# Mutating a nanobody against a RelE/StbE family toxin

The target is a bacterial type II toxin-antitoxin system mRNA interferase toxin of the RelE/StbE family.

Target sequence: MVLFLTKTFQKNFQKLPKNIQTKVENSLRKIHLNPYTGKKLLGELEGEFSFRLGKYRIIYFIYREKNIWIETVRHRKDVYKKK

Starting nanobody, numbered sequentially along the chain: QVQLAETGGGLVQPGGARTLSCAASESISSLYSTGWYRQAPGKPRELVAEIFQVGIKIYGDSLKGRFTISRDNAANTVNLQMNNLAPEDTALYYCNAFSADGRNPDQYWGQGTQVTVSS

A model of the two together, with the target as the first chain:
């Protein structure tokens, strides 16, 4: 599987403290190795996933069983408010 | 179209080091990501390392911190420094790139360079 970082994720990532950026990088490695390690969200289509990183969540989905799309990294309280 | 050319492969003794380089036909700073994959005989192709335009680096799980990916913008190359090489690192190493960010970015592969670790 191949991992893609959306522009939204890239902007979110750049605003994070450096110590959190390092933890996000390690989390992306884990998601890449096993994309089903995150929890499936109550999504509308294709099943979005959430990977927990302390107070943050990495939101991603698997497209056509080949590609992992990293959509955003955001604070836990904001995960279920936005579509 | 992005063309990728790998250099730096060859025969290496166990415990040795080697640097692979990937030259791109376009500026590497304009590519969404560039990276290295490898394939040993009888095994699926696996991620070695990837560096994204924003500087995020991802490494394959089996590398145990022995490999480092970097960009050299002046040389327009993406380099893979490999240290403490072992026979299990013997593989055909491919440079890989994704062009412009988008829902379906185009993917490009080099022809590969062989790294062989043997005494």
């Amino acid at each position: 599987m191949v991992l893609f970082l959306t522009k939204t994720f890239q902007k979110n990532f750049q605003k994070l403290p450096k110590n959190i950026q390092t933890k996000v990088e390690n989390s992306l490695r884990k998601i890449h190795l096993n994309p089903y390690t995150g929890k499936k969200l109550l999504g509308e289509l294709e099943g979005e996933f959430s990977f927990r990183l302390g107070k943050y969540r990495i939101i991603y989905f698997i497209y056509r069983e080949k590609n992992i799309w990293i959509e955003t990294v955001r604070h836990r309280k904001d995960v279920y408010k936005k579509k | 179209q992005v063309q990728l050319a790998e250099t730096g492969g060859g025969l290496v003794q166990p415990g040795g080091a080697r640097t692979l380089s990937c030259a791109a036909s376009e500026s590497i700073s304009s590519l969404y990501s560039t990276g290295w994959y490898r394939q040993a005989p009888g095994k699926p192709r696996e991620l070695v390392a990837e560096i994204f335009q924003v500087g995020i680096k991802i490494y394959g799980d089996s590398l145990k911190g022995r490999f480092t990916i970097s960009r050299d913008n002046a040389a327009n190359t993406v380099n893979l420094q490999m240290n403490n090489l072992a026979p299990e690192d013997t593989a055909l190493y491919y440079c890989n790139a994704f062009s412009a960010d988008g829902r379906n970015p185009d993917q490009y592969w080099g022809q590969g360079t062989q790294v062989t670790v043997s005494s």

Every structure here was predicted, and every verdict on binding was computed from those models rather than measured.

## D101→E

The first candidate, D101→E in the nanobody's CDR3, was expected to hurt binding. It lengthened the acidic side chain by one carbon. Neither it nor the starting design docked convincingly, so contacts offered no explanation, and the starting design remained the baseline.

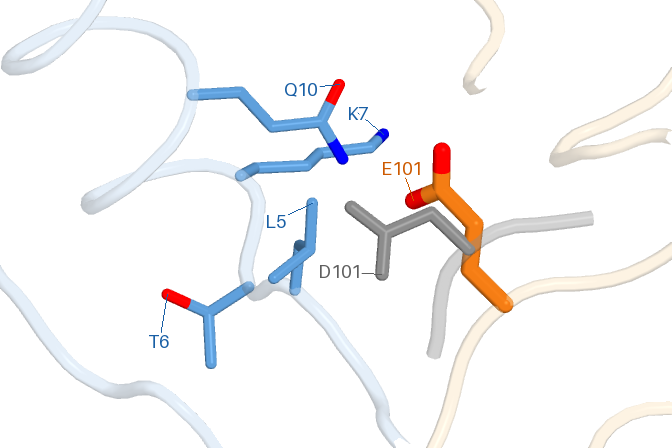
D101→E near target L5, T6, K7 and Q10, with the old side chain gray, the new one orange and target residues blue. Throughout, dashed lines are the polar contacts of just the one model drawn; the text counts only contacts that most of the models share.

## R103→N

The predicted effect of R103→N was negative. A long, positively charged CDR3 side chain became a short, neutral amide. With the binding mode still uncertain, the cause was unclear, and the mutation was dropped.

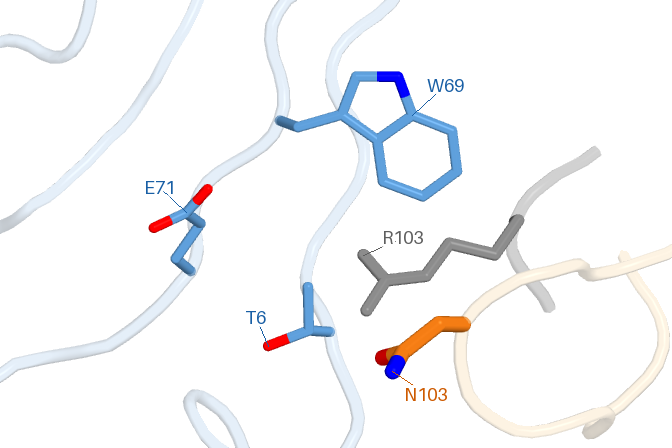
R103→N with target T6, W69 and E71.

## G102→D

G102→D, also in CDR3, came out behind in the prediction. Replacing glycine restricts a loop's backbone, and aspartate adds charge, but there was no reliable pose in which to judge either change. The baseline stood.

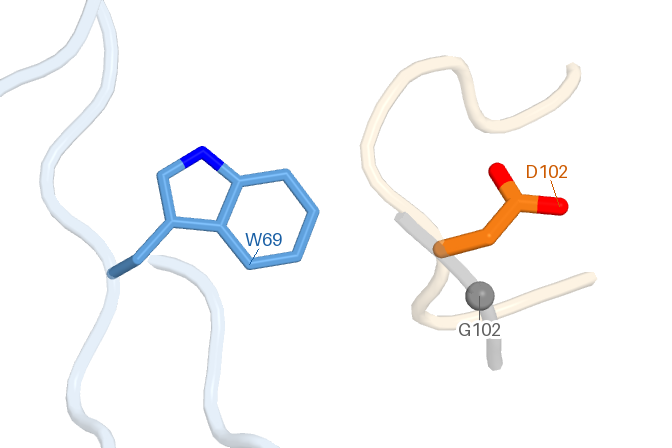
G102→D beside target W69.

## I58→W/F98→W

I58→W/F98→W was predicted to impair binding. Putting tryptophan into both CDR2 and CDR3 added aromatic bulk without settling the nanobody on the target. Neither mutation could be blamed individually, and neither was kept.

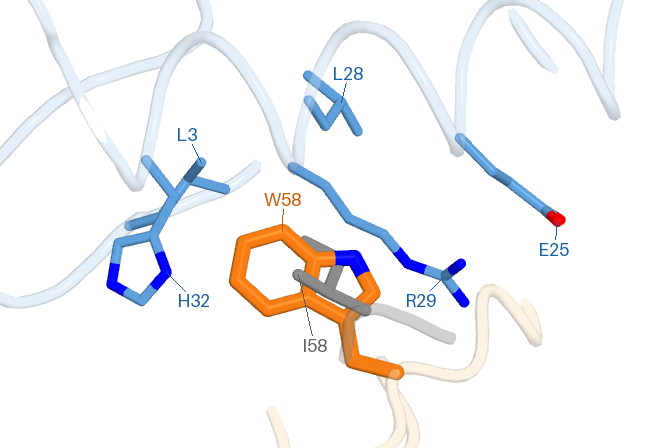
I58→W near target L3, E25, L28, R29 and H32.

## Y32→D

Y32→D in CDR1 was expected to help. Where the tyrosine design had no dependable pose, the aspartate formed a salt bridge with K7 on a target helix. Pairing opposite charges probably helped fix the nanobody's orientation, and this candidate became the baseline.

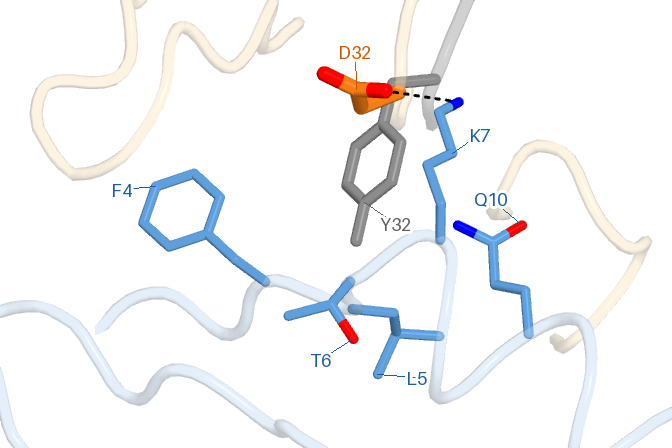
Y32→D with target F4, L5, T6, K7 and Q10.

## K57→T

K57→T in CDR2 came out ahead in the prediction and was carried forward. The lysine had only grazed target E25. With threonine, the position made a backbone hydrogen bond to target R29, and neighboring I58 settled against target H32. A shorter, uncharged residue may have let the loop approach the positively charged arginine more closely.

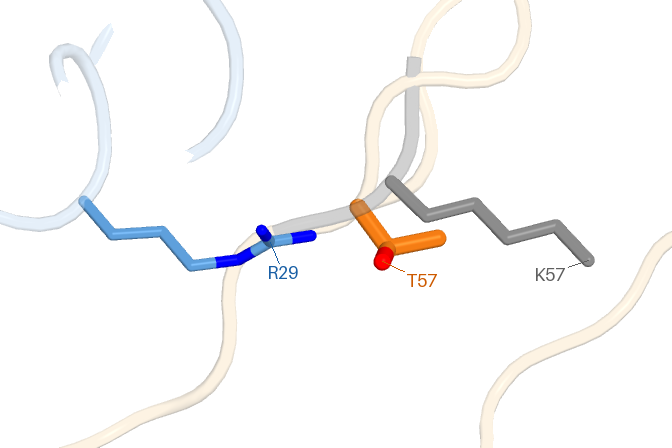
K57→T beside target R29.

## F52→Y/F98→H

F52→Y/F98→H left predicted binding about the same. In CDR2, F52 had rested on target L3 and L5; tyrosine kept L5 and hydrogen-bonded to the backbone of L3. In CDR3, histidine retained F98's contact with target F4 and added V2. Nanobody I58 and Q107 also reached target L3 and F4, respectively. The extra contacts brought no net benefit, so the baseline was unchanged.

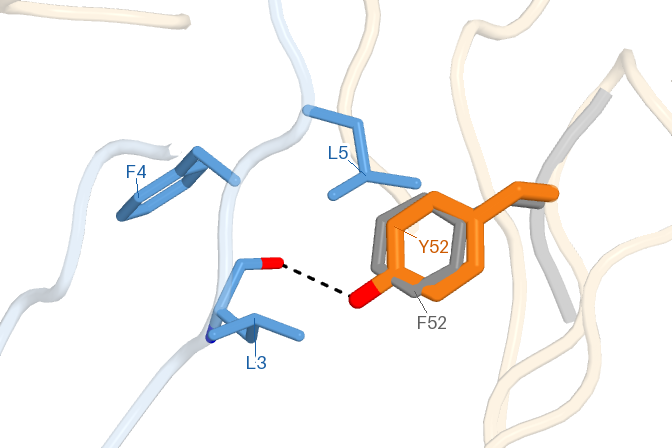
F52→Y with target L3, F4 and L5.

## R103→Y/P105→V

R103→Y/P105→V in CDR3 was predicted to improve binding greatly, and both mutations entered the baseline. The arginine had scarcely reached target W69, whereas tyrosine lay against F61 and W69 and hydrogen-bonded to E71. Valine covered target F4 and W69, as proline had. A ring with a polar tip plausibly suited these aromatic and acidic strand residues, although valine's share of the gain could not be separated.

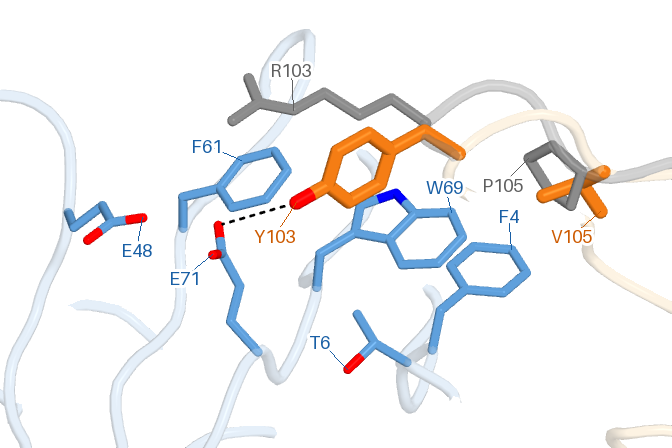
R103→Y/P105→V among target F4, F61, W69 and E71.

## A100→F

The predicted effect of A100→F was strongly negative. This CDR3 alanine had only brushed target K7 and W69. Phenylalanine pressed against T6 and W69, but nanobody Y103 lost its contacts with target F61, W69 and E71. The large ring apparently gained its place at a neighbor's expense, and it was rejected.

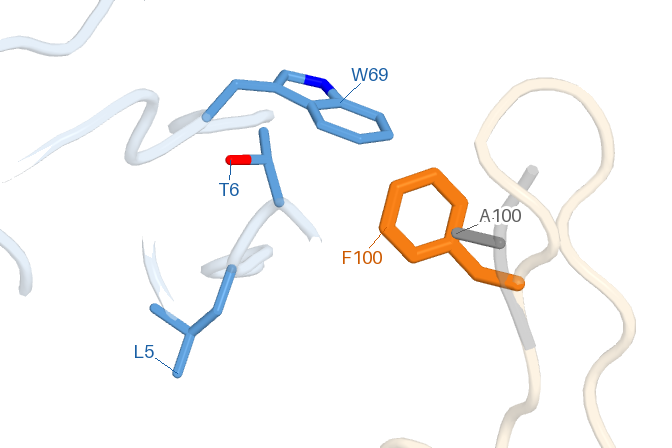
A100→F with target L5, T6 and W69.

## F52→Y/G102→R

F52→Y/G102→R came out far behind in the prediction and was discarded. Y52 again hydrogen-bonded to the target's L3 backbone and packed against L3 and L5, but lacked F52's contact with F4 in this baseline. R102, like glycine, only skimmed target W69. Nanobody T57 lost hydrogen bonds it had been making to target E25 and R29, suggesting a shift in CDR2 that either mutation might have caused.

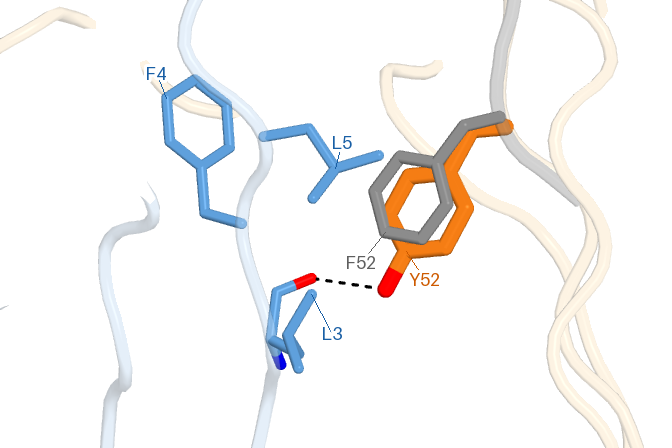
F52→Y against target L3, F4 and L5.

## G55→Y

G55→Y in CDR2 was expected to hurt badly. Tyrosine had no more hold on target E25 than glycine's glancing contact. Nanobody D32 lost its salt bridge to target K7, while V54 and I56 left target F13 and L28, respectively. A new salt bridge from nanobody D61 to target R29 and packing of Y103 on target Y63 did not compensate. The loop may need glycine's flexibility or small size, and glycine stayed.

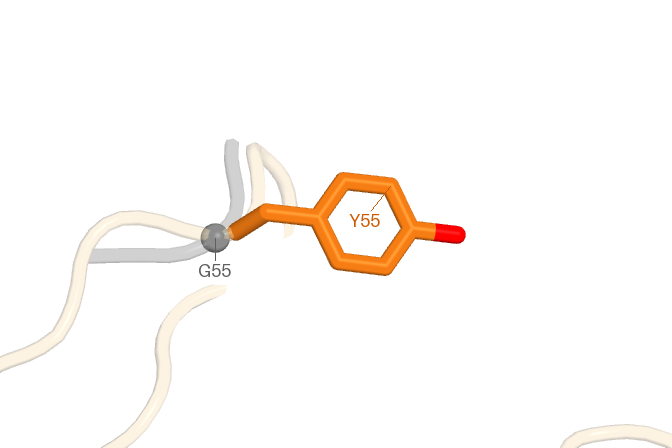
G55→Y, with no target residue close enough to be drawn.

## I56→L/I58→D

I56→L/I58→D was predicted to impair binding severely. These CDR2 isoleucines had covered much of the target's helical surface: I56 lay on F9, F13, E25 and L28, and I58 on L28, R29 and H32. The candidate no longer docked reliably and was set aside. Placing a charge against L28 was a plausible cause, though leucine's different branching could also have mattered.

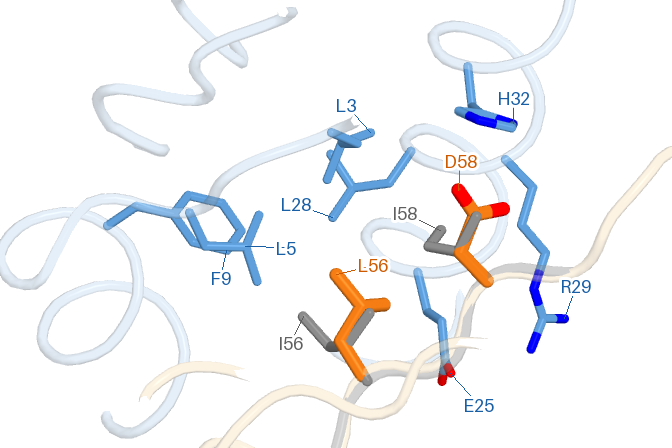
I56→L/I58→D laid onto the earlier design's pose, with target F9, E25, L28, R29 and H32.

## F52→Y/I58→P

F52→Y/I58→P had a large negative predicted effect and was not kept. F52 had packed against target L3, F4 and L5, and I58 against L28, R29 and H32; afterward, no trustworthy pose remained. Proline may have distorted the CDR2 backbone, but tyrosine's contribution was not isolated.

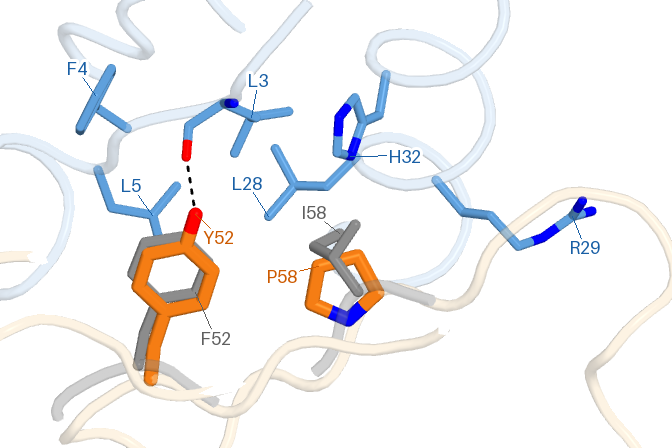
F52→Y/I58→P with target L3, F4, L5, L28, R29 and H32.

## I58→L/Q107→E

I58→L/Q107→E was expected to help, and it became the baseline. Leucine kept isoleucine's contacts with target R29 and H32 while exchanging L28 for L3, and nanobody D61 came to rest on target L33. CDR3 position 107 had no lasting contact as either glutamine or glutamate. Leucine may have fitted better between helix and strand, though an effect of the added charge could not be excluded.

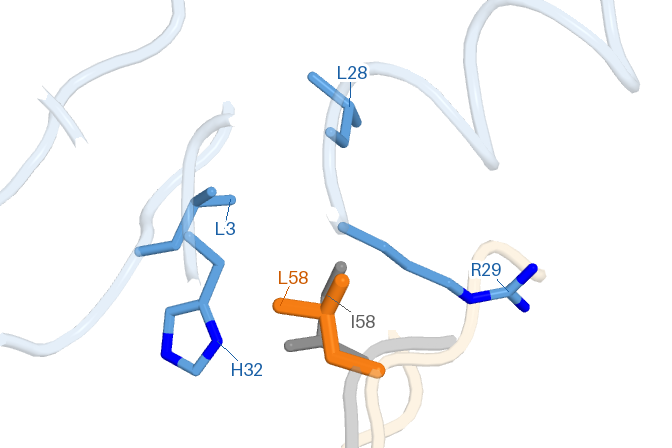
I58→L among target L3, L28, R29 and H32.

## Q53→M/T57→G

Q53→M/T57→G in CDR2 came out behind in the prediction, leaving the baseline in place. Methionine gave up glutamine's hydrogen bond to target K7 and merely brushed Q10. Threonine had bonded to target E25 and R29 through both backbone and side chain, but glycine retained only backbone bonding to R29. Nanobody L58 also slipped off target H32. Losing the threonine hydroxyl may have loosened this stretch, although the mutations were not tested separately.

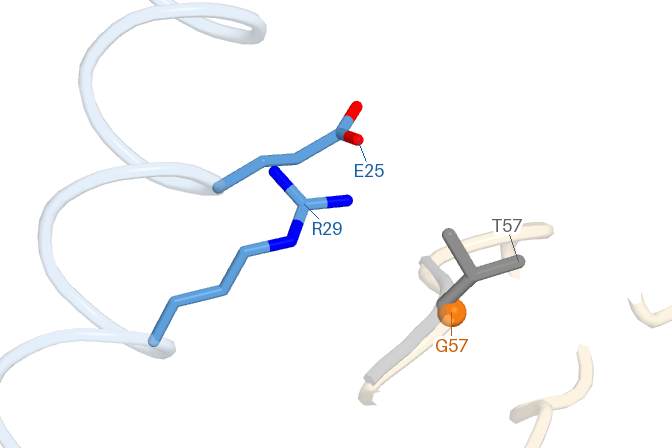
T57→G beside target E25 and R29.

## V54→M/Y103→I

V54→M/Y103→I was predicted to impair binding sharply and was abandoned. In CDR2, methionine touched the same target residues as valine: Q10, F13 and Q14. Isoleucine at 103 kept target W69 and reached Y63, but lost F61 and the hydrogen bond to E71. Nanobody L47 and A100 gained packing on target H32 and W69, respectively. The contacts pointed toward the missing tyrosine, without clearing methionine.

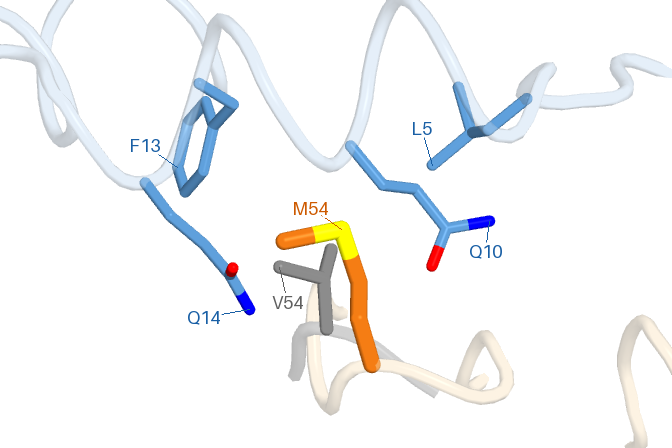
V54→M with target L5, Q10, F13 and Q14.

## Q53→V/A100→I

The predicted effect of Q53→V/A100→I was positive, and both mutations were adopted. Valine surrendered the hydrogen bond to target K7 and only grazed Q10. Isoleucine packed against target F4 and W69, where alanine had hardly reached W69. Nanobody D32 gained a hydrogen bond to target Q10, and Y103 added packing on E71. Isoleucine seemed to fill space without displacing Y103 as phenylalanine had, though valine may also have contributed.

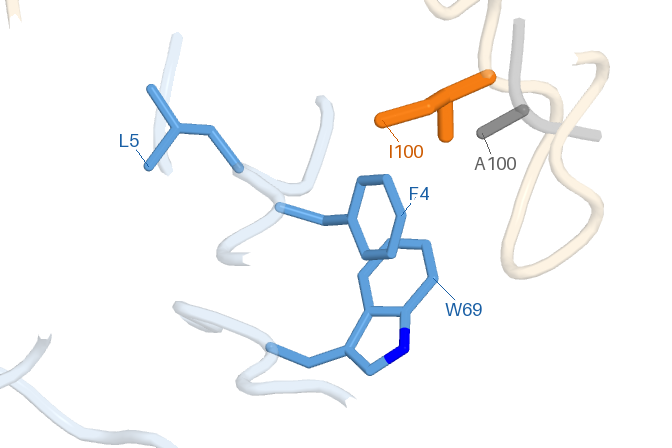
A100→I with target F4, L5 and W69.

## I100→L

I100→L was expected to make little difference. Leucine contacted target F4 and W69 just as isoleucine did, suggesting that moderate size and nonpolar character mattered more here than branching. The baseline kept isoleucine.

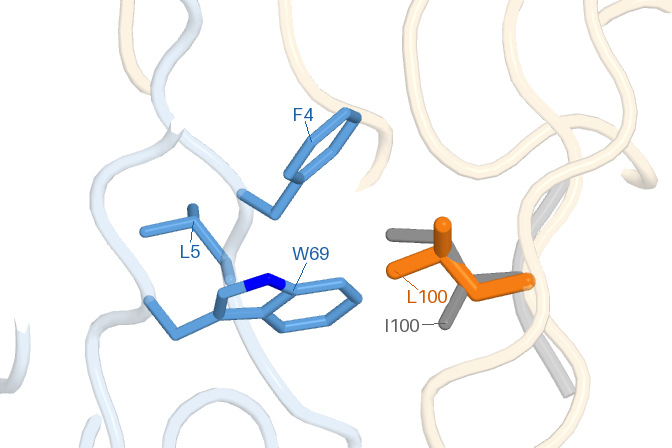
I100→L with target F4, L5 and W69.

## F52→N

F52→N came out far behind in the prediction and was rejected. Phenylalanine had covered target L3 and L5, while asparagine reached only L5, and nanobody F98 lost target V2. A small polar amide was probably a poor substitute for a ring on this hydrophobic strand.

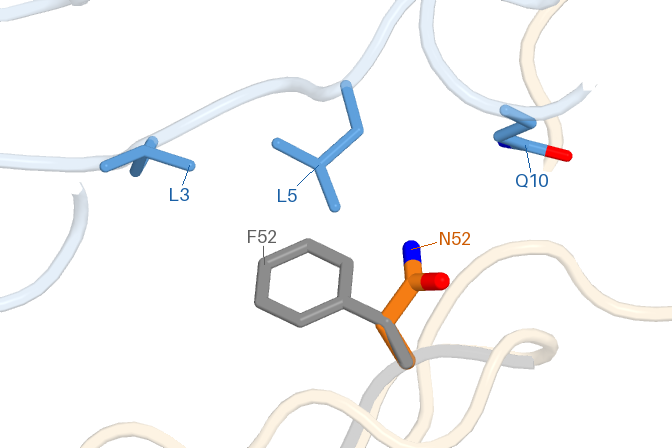
F52→N near target L3, L5 and Q10.

## What the target wants from a binder

The best design carried Y32→D/Q53→V/K57→T/I58→L/A100→I/R103→Y/P105→V/Q107→E. It had a confidently modelled interface and was predicted to bind far better than the starting nanobody.

Final sequence: QVQLAETGGGLVQPGGARTLSCAASESISSLDSTGWYRQAPGKPRELVAEIFVVGITLYGDSLKGRFTISRDNAANTVNLQMNNLAPEDTALYYCNAFSIDGYNVDEYWGQGTQVTVSS

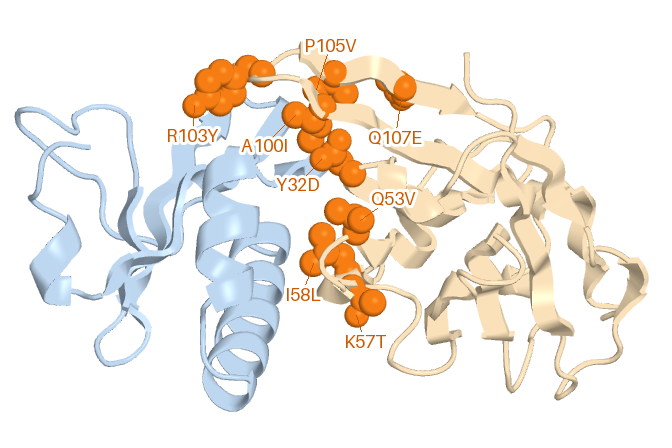
The final complex, with the target pale blue, the nanobody pale orange and side chains that differ from the start shown as orange spheres.

On the target's strands, the predictions favored hydrophobic coverage. Nanobody F52 covered target L3 and L5, F98 covered V2 and F4, and the medium-sized aliphatic residues I100 and V105 met F4 and W69. Leucine served about as well at 100. Nanobody Y103 supplied a ring for target F61 and W69 and a hydroxyl for E71.

On the helices, the models favored aliphatic packing alongside well-placed polar groups. Nanobody V54 met target Q10, F13 and Q14; I56 met F9, F13, E25 and L28; and L58 spanned R29, H32 and the strand residue L3. An acid at nanobody position 32 paired with target K7 and Q10, while T57's hydroxyl and backbone engaged E25 and R29.

The predictions argued against a bulky ring at nanobody position 55 or 100 and a small polar residue at 52. Aspartate or proline at 58, glycine at 57 and isoleucine at 103 also looked unfavorable, though each was tested only alongside another mutation. New contacts tended not to pay off when they came at the cost of those already made by D32, T57 or Y103.